Scientist: Which surface does this minibinder cover? The target is a LytR/AlgR family DNA-binding response regulator from Bacteroidota, possibly just one domain of it.

Target: MNCIIIDDEPLAREELHSMLQEISGPQVIGSFSNTVAAEKFLSEHSTDLVFLDIQMPKTTGLEFVEKIPKSSMVIFTTAYPQYALESYELDAIDYLLKPFNNERLQKAVDKAMHYNDLLAANKENRLEKSTLEFMIIRSEKKFYKVNFADIKYLEGLKDYTLIHTTSQKIIAPMNLKTIHQKIPLPSFIRVSKSYVVNTAHIISFDSYSINFDDGEVPIGETYKENFIRIFTDGQL

Starting binder: MSEEERRLKARLTELQVEIKRVQEEKGAGAEDKLRRLREIHRQAAEVLRELRGYMPPDQVDYLAILFERLIERTKRKVREQ

Structure prediction before any mutation:
């Protein structure tokens, strides 16, 4: 797995490069002080992981992320905690609040490597059957029956969806919008670009996130009022 | 960005480059390299102090943390030679 660094601060680029040499993870194949140079490199080279500073002159990382190929994973770096919440809307793997240490960097890199391995191992998955109550997903030699009632939440991973159930996690070979349309249960509510929740499995929530027994799902700013209205009106 | 802020940041980058030059120098002893790194560290502290007149304090503190980490990492590598 390879990576690039995009940050306008020379000390920050050097620090991250040195830290990446000290941990287990991707090889640095490029380091850029501006988005113009980075965009050119990305158009010419296959890149697995991008470390992207949010606070840059001229073009912010939040604006530039839309120009990064969908095949590349993104980890944001930022000095401001409020941008961490926005990163969930932008399909990022993780965010790193500056200054960060090797342990925090290793955790973010491990998450990126885990998702990469998960997608690689399941890229041949296919939808075998879909009904009003369940679907069957075929992996290489196994058939997985996914009862919709057992789904806690759906996590969009580009052209794939990670299905979080009460017993297991399963990769579906379709994007979040497509899989949501195949589930005819009104308890399933979209709460951000990357998440659909089953309200039957919600444990608690606040203004920023929804808690399940094994995870936390962020609520997108534009989805908050609709979620609260539906959840409070629609029964637990 | 003011001309003074730009000049001070350029100076900090020059000190960053000098650190790498000291680390990679052949024939110099570890004690000599460590002495030179302490002097670079002192000069960087002075540059960072001046930057406080042109940058928000938390941004200067962040740069100071990064430079401190670079110096300490380099000192460890020199001692291990």
């Amino acid at each position: 797995m390879n990576c690039i660094i995009i940050d306008d601060e020379p000390l920050a680029r050097e620090e991250l490069h040195s830290m990446l040499q000290e941990i287990s993870g991707p090889q640095v194949i490029g380091s850029f002080s501006n988005t113009v140079a980075a965009e050119k490199f990305l158009s010419e080279h296959s890149t697995d992981l991008v470390f992207l500073d949010i606070q840059m002159p001229k073009t912010t990382g939040l604006e530039f992320v839309e120009k990064i190929p969908k095949s590349s994973m993104v980890i944001f770096t930022t000095a401001y905690p409020q941008y961490a919440l926005e990163s969930y809307e932008l399909d990022a793997i993780d965010y790193l609040l500056k200054p960060f240490n090797n342990e925090r960097l290793q955790k973010a890199v491990d998450k990126a490597m885990h998702y990469n391995d998960l997608l690689a191992a399941n890229k041949e998955n296919r939808l075998e059957k879909s009904t009003l109550e369940f679907m069957i997903i075929r992996s290489e030699k196994k058939f997985y029956k996914v009862n919709f009632a057992d789904i806690k939440y759906l996590e969009g991973l580009k052209d794939y969806t990670l299905i979080h159930t009460t017993s297991q996690k399963i990769i579906a070979p379709m994007n979040l919008k497509t899989i949501h349309q195949k589930i005819p249960l009104p308890s399933f509510i979209r709460v951000s670009k990357s998440y659909v929740v089953n309200t039957a499995h919600i444990i608690s929530f606040d203004s920023y996130s929804i808690n399940f027994d094994d995870g936390e799902v962020p609520i997108g700013e534009t989805y908050k009022e609709n979620f609260i209205r539906i959840f409070t009106d629609g029964q637990l | 960005m003011s001309e003074e802020e730009r000049r001070l940041k350029a100076r900090l980058t020059e000190l960053q480059v000098e650190i790498k030059r000291v680390q990679e120098e052949k024939g110099a002893g570890a004690e000599d390299k460590l002495r030179r790194l302490r002097e670079i560290h002192r000069q960087a502290a002075e540059v960072l102090r001046e930057l406080r007149g042109y940058m928000p304090p938390d941004q200067v503190d962040y740069l100071a943390i990064l430079f401190e980490r670079l110096i300490e990492r380099t000192k460890r590598k020199v001692r291990e030679q």

Colleague: It covers a helical stretch where the target's Pro10, Leu11 and Ala12 lie beside Glu14, Glu15, Ser18 and Glu22, plus loops bearing Glu9, Ala79, Tyr80, Lys98, Pro99 and Phe100. The 81-residue binder meets this surface with its first and third helices. Every structure and outcome here is computed rather than measured.

Scientist: What happens with Gln16Met and Arg73Gln in the binder?

Colleague: Gln16, in helix 1, rests on the target's Pro10 and Leu11. Arg73, in helix 3, forms salt bridges with target Glu15 and Glu22 and touches Ser18. The variant scores far below the start and is dropped. It has no reliable pose, though lost charge pairing may contribute.

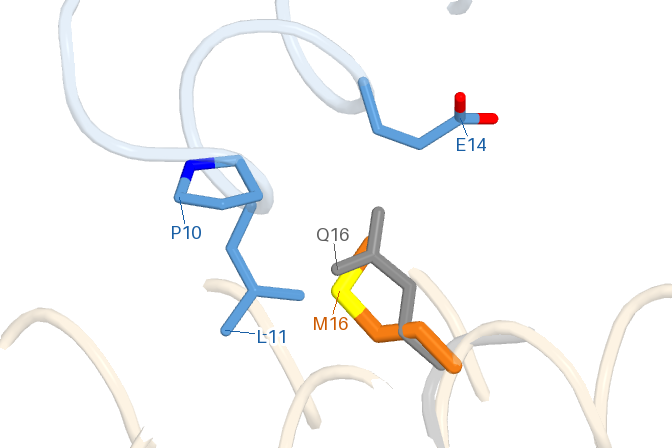
Gln16Met laid onto the earlier pose, with the old side chain gray, the new one orange, and target Pro10, Leu11 and Glu14 blue. Dashes in these pictures mark polar contacts in a single prediction; the text goes by what most predictions agree on, which may be fewer bonds.

Scientist: What about Val17Glu with Gln59Tyr?

Colleague: Val17, in helix 1, has no lasting target contact, and Gln59, in helix 3, grazes target Tyr80. Predicted affinity rises sharply, and both edits carry forward in the best design so far. Tyr59 lies against target Ala79, while binder Arg69 loses its packing against target Glu15. The ring plausibly covers the loop better, but neither edit is tested alone.

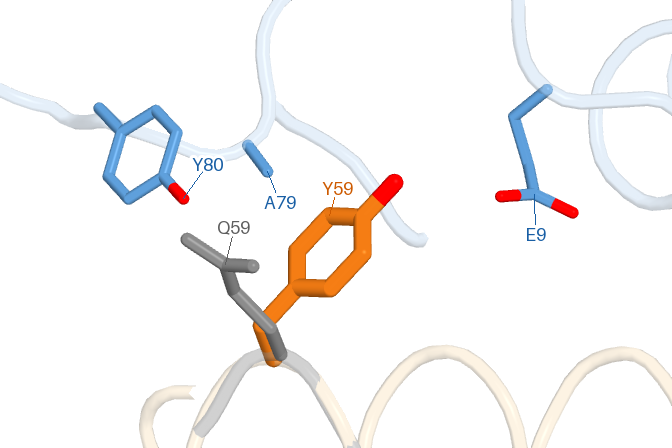
Gln59Tyr with target Glu9, Ala79 and Tyr80.

Scientist: On that design, what do Gln16Tyr and Tyr59Leu do?

Colleague: Gln16 now hydrogen-bonds to the target's Pro10 backbone as well as touching Pro10 and Leu11, and Tyr59 meets target Ala79. The variant is much less likely to bind, by the model. No dependable pose emerges, perhaps because two separate footholds change together.

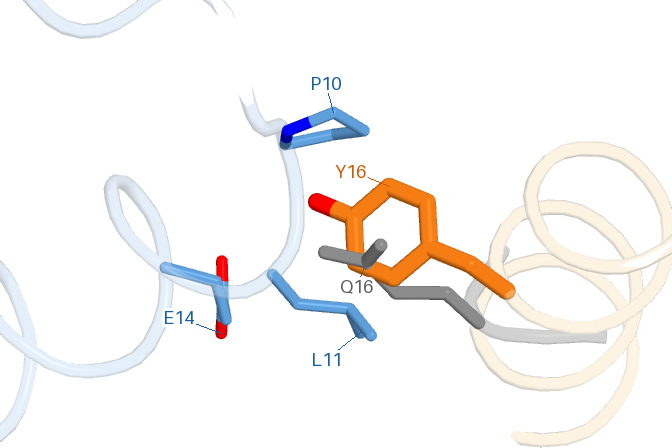
Gln16Tyr with target Pro10, Leu11 and Glu14.

Scientist: And Gln16Tyr paired with Leu70Phe?

Colleague: Gln16 has those same contacts, and Leu70, in helix 3, leans on target Glu14. The pair is predicted to weaken binding greatly. Tyr16 touches target Pro10, Leu11 and Glu14, hydrogen-bonding to Glu14 instead of the backbone. Phe70 only brushes target Leu11, while binder Leu66 and Arg73 lose target Ala12 and Ser18, respectively. The added rings may keep helix 3 from seating closely.

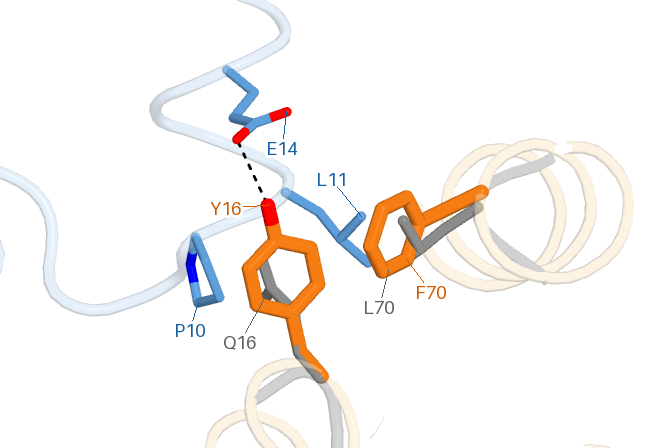
Gln16Tyr and Leu70Phe with target Pro10, Leu11 and Glu14, the old binder laid onto the new pose.

Scientist: How about Gln16Val with Tyr59Leu?

Colleague: These replace the amide bonded to target Pro10 and the ring against target Ala79. The variant scores far below the best design so far and cannot be placed reliably. Valine has no hydrogen-bonding side chain and suits helices poorly, while leucine lacks tyrosine's reach, so either could contribute.

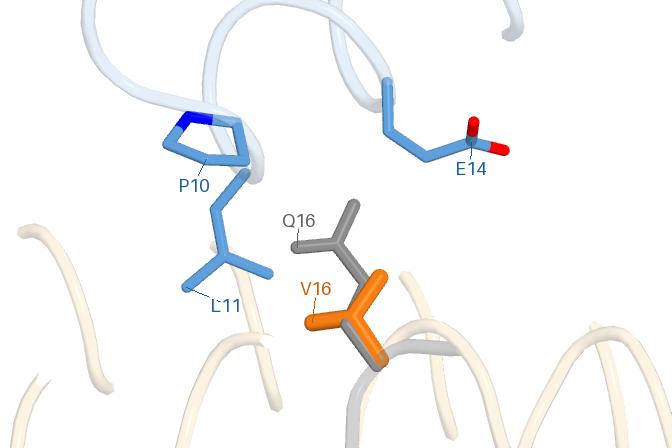
Gln16Val laid onto the earlier pose, with target Pro10, Leu11 and Glu14.

Scientist: What if Tyr59Leu comes with Phe67Leu?

Colleague: Tyr59 covers target Ala79, and Phe67, also in helix 3, sits against target Leu11. This is expected to be a much weaker binder. Its placement is uncertain, but the leucines may not fill the space the rings occupy.

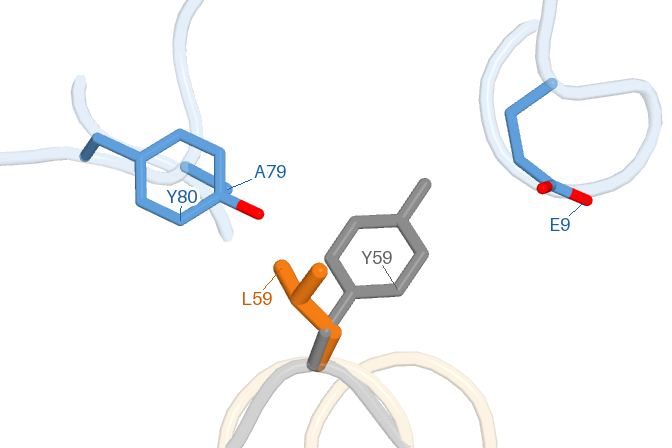
Tyr59Leu laid onto the earlier pose, with target Glu9, Ala79 and Tyr80.

Scientist: What comes of Leu12Ile and Phe67Tyr?

Colleague: Binder Leu12, in helix 1, and Phe67 both contact the target's Leu11. Predicted affinity falls steeply. Tyr67 keeps that contact, but Ile12 hardly reaches it. Altered branching may loosen the fit, and the added hydroxyl may be costly in nonpolar surroundings.

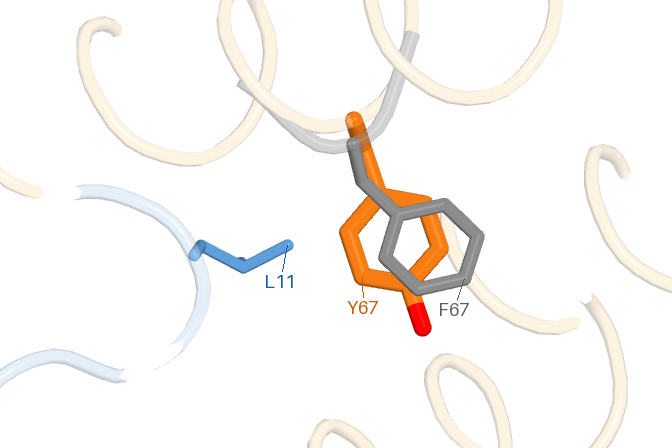
Phe67Tyr with target Leu11.

Scientist: And Leu12Pro with Arg69Lys?

Colleague: Leu12 touches target Leu11. Arg69, in helix 3, makes a salt bridge with target Glu15 and a hydrogen bond to the Phe100 backbone. By the model, binding becomes far less likely, with no settled pose. Proline probably disrupts helix 1, and lysine keeps the charge without arginine's hydrogen-bonding geometry.

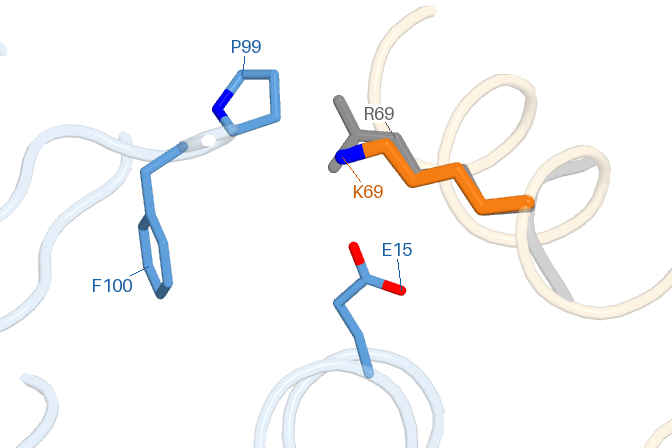
Arg69Lys laid onto the earlier pose, with target Glu15, Pro99 and Phe100.

Scientist: How do Lys9Met and Leu70Tyr fare?

Colleague: Binder Lys9, in helix 1, skims target Glu9, and Leu70 rests on target Glu14. The variant scores far below the best design so far. Both new residues make much the same contacts as the old, so the contacts leave this unexplained.

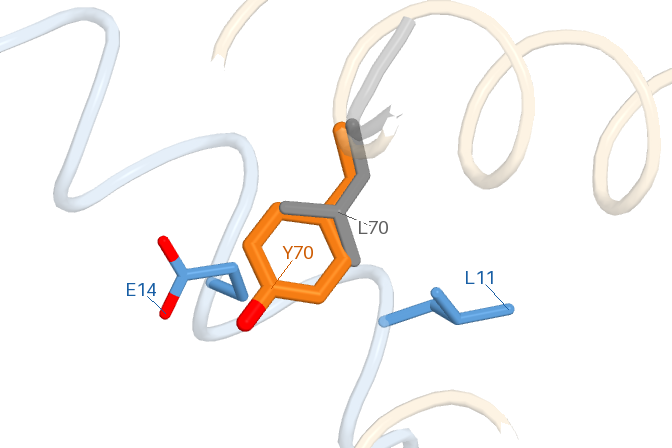
Leu70Tyr with target Leu11 and Glu14.

Scientist: What about Thr13Leu and Tyr59Ser?

Colleague: Thr13, in helix 1, just reaches target Pro10, while Tyr59 lies on target Ala79. The edits are predicted to weaken binding substantially. Leu13 packs against target Pro10, Ser59 hydrogen-bonds to target Tyr80, and Arg69 regains its packing on target Glu15. These gains may not repay the loss of the ring, although Leu13 could also be responsible.

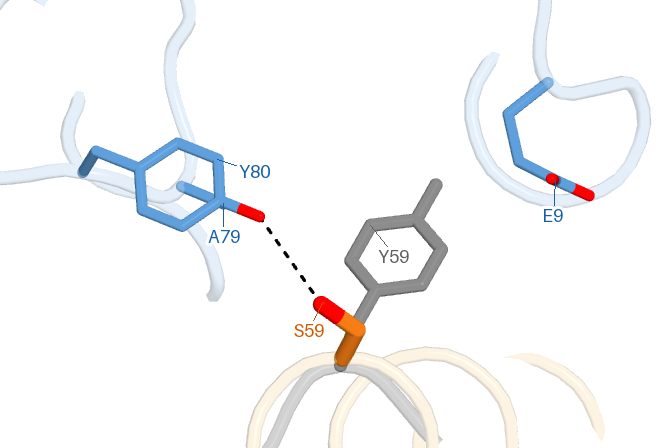
Tyr59Ser with target Glu9, Ala79 and Tyr80.

Scientist: And Gln16Lys together with Tyr62Trp?

Colleague: Gln16 bonds to the target's Pro10 backbone, and Tyr62, in helix 3, lies along target Lys98 and Pro99. Predicted affinity falls a long way. The pose shifts, with Trp62 also reaching target Ala12 and Glu15. Binder Lys16 and Lys9 form salt bridges with target Glu14 and Asp8, respectively, and some new packing appears. However, binder positions 16 and 69 lose their bonds to the target backbone, Leu66 leaves target Ala12, and Arg73 loses its bridge to target Glu15. The new contacts seem a poor trade.

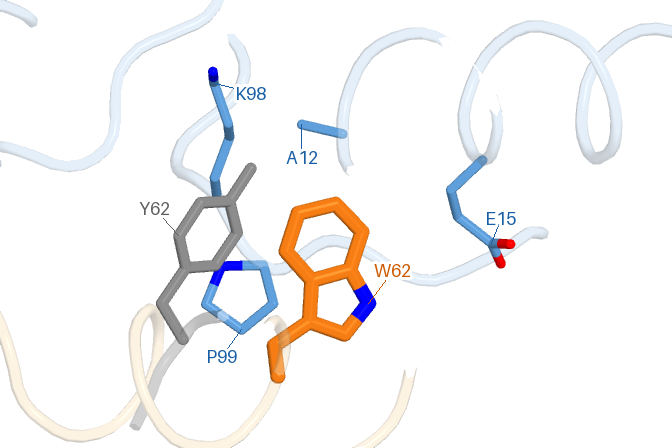
Tyr62Trp with target Ala12, Glu15, Lys98 and Pro99.

Scientist: What do Tyr59Phe and Leu66Gly do?

Colleague: Tyr59 meets target Ala79, and Leu66, in helix 3, spans target Leu11, Ala12 and Glu15. The variant is expected to be a far weaker binder and has no trustworthy pose. Glycine probably leaves a gap and loosens the helix, so this says little about the tyrosine's hydroxyl.

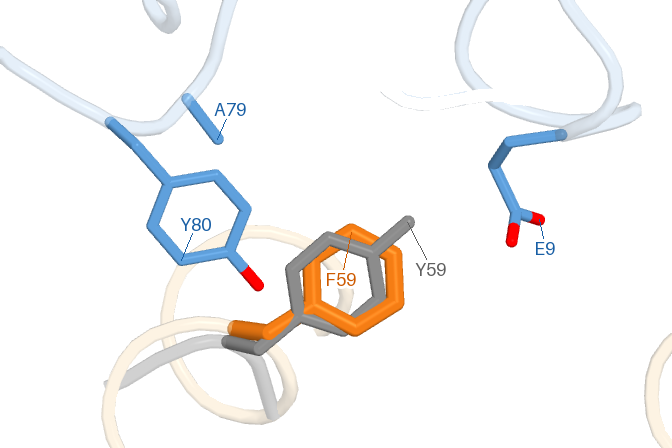
Tyr59Phe laid onto the earlier pose, with target Glu9, Ala79 and Tyr80.

Scientist: How about Gln16Ile with Leu70Asn?

Colleague: Gln16 holds target Pro10 and Leu11, and Leu70 touches target Glu14. The variant scores below the best design so far. Ile16 keeps only target Leu11, and Asn70 grazes target Glu14 and Glu15. Elsewhere, binder Lys20 forms a salt bridge with target Glu14, Tyr59 hydrogen-bonds to target Glu9, and Arg69 packs against target Glu15, which may partly offset the losses.

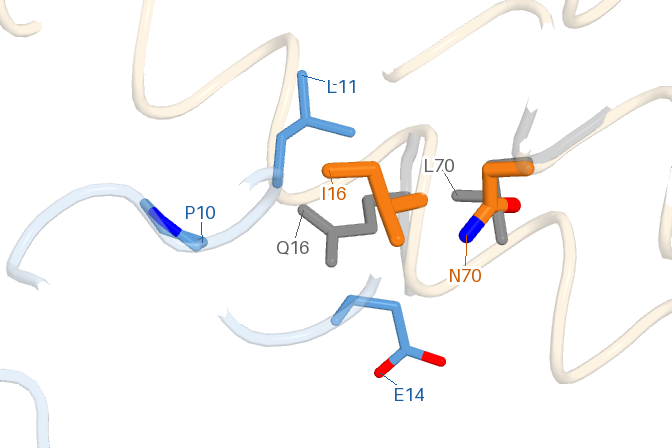
Gln16Ile and Leu70Asn with target Pro10, Leu11 and Glu14.

Scientist: What happens with Leu63Phe and Leu66Met?

Colleague: Leu63, in helix 3, sits against target Glu9, and Leu66 against target Leu11, Ala12 and Glu15. The model makes this variant much less likely to bind. There is no clear pose to inspect, but bulkier or longer side chains may not fit here, even when hydrophobic.

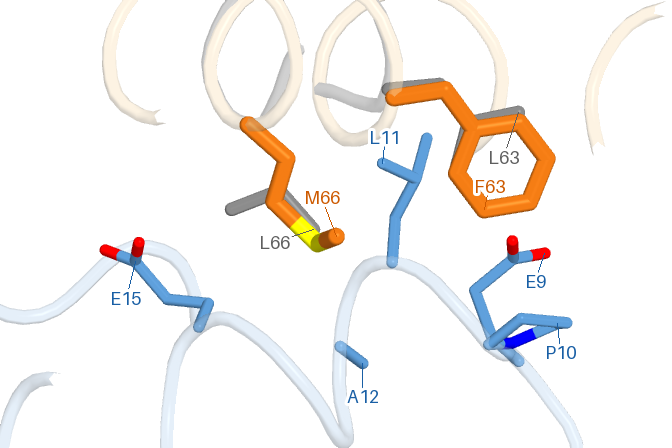
Leu66Met and Leu63Phe laid onto the earlier pose, with target Glu9, Pro10, Leu11, Ala12 and Glu15.

Scientist: And Leu63Asn with Arg73Asn?

Colleague: Leu63 contacts target Glu9, while Arg73 pairs with target Glu15 and touches Ser18. Predicted affinity falls sharply, and the binder finds no convincing placement. Asparagine offers neither leucine's nonpolar surface nor arginine's charge and length, so both edits may matter.

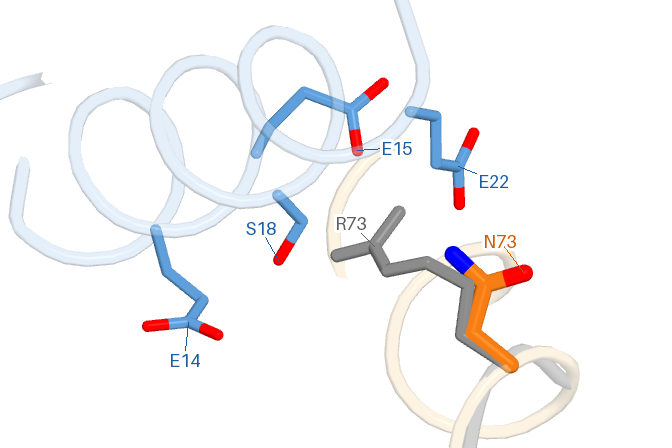
Arg73Asn laid onto the earlier pose, with target Glu14, Glu15, Ser18 and Glu22.

Scientist: What about Ile19Ala and Lys20Ala?

Colleague: Both residues sit in helix 1 without consistent target contact. The pair is predicted to strengthen binding, and both edits are kept. Ala19 packs against target Leu11, and Ala20 brushes it. Binder Thr13 and Glu17 settle onto target Pro10, and Gln16 gains a hydrogen bond to target Glu9 while losing the one to Pro10. Binder Leu12 and Leu66 lose target Leu11 and Glu15, respectively. Smaller side chains may let this part of helix 1 sit closer.

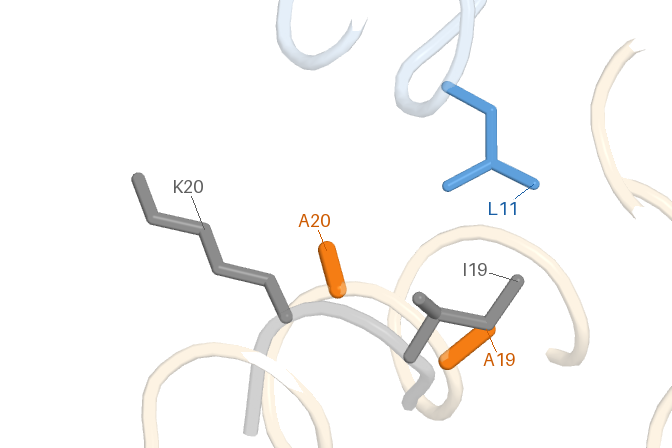
Ile19Ala and Lys20Ala with target Leu11, the old binder laid onto the new pose.

Scientist: Which design is best overall?

Colleague: That one, carrying Val17Glu, Ile19Ala, Lys20Ala and Gln59Tyr. It scores far above the start, and its interface is predicted with confidence.

Final binder: MSEEERRLKARLTELQEEAARVQEEKGAGAEDKLRRLREIHRQAAEVLRELRGYMPPDYVDYLAILFERLIERTKRKVREQ

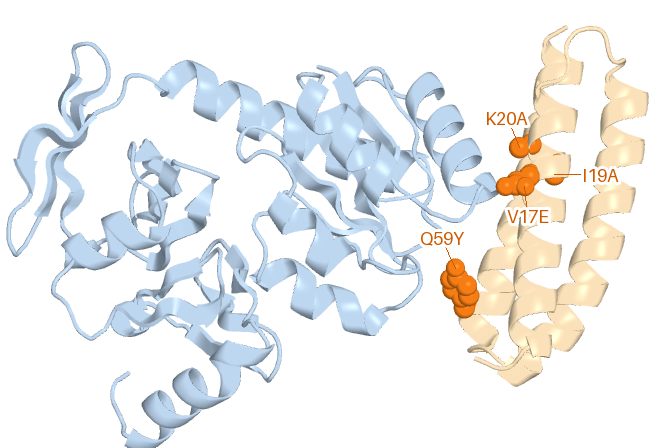
The whole final complex, with the target pale blue, the binder pale orange, and side chains that differ from the start as orange spheres.

Scientist: So what does this target want from a binder?

Colleague: The predictions favor a nonpolar cradle for target Leu11, made of binder Ala19, Leu66, Phe67 and Leu70, with a small residue at 20 and Leu63 against target Glu9. They favor glutamine at binder position 16, which hydrogen-bonds to target Glu9 and the Leu11 backbone.

Over the loops, they favor tyrosines. Binder Tyr59 covers target Ala79 and Tyr80 and bonds to Glu9, while binder Tyr62 covers target Ala79, Lys98 and Pro99. Along the acidic helix, they favor arginines: binder Arg69 for target Glu15 and the nearby Phe100 backbone, Arg73 for target Glu14 and Glu15, and Arg76 for target Glu22.

They disfavor replacing Gln16 or Tyr59, adding bulk at binder positions 62, 63, 67 or 70, shortening Arg69 or Arg73, and putting proline or glycine in the contacting helices. Since the edits all come in pairs, each preference at a single position remains an inference.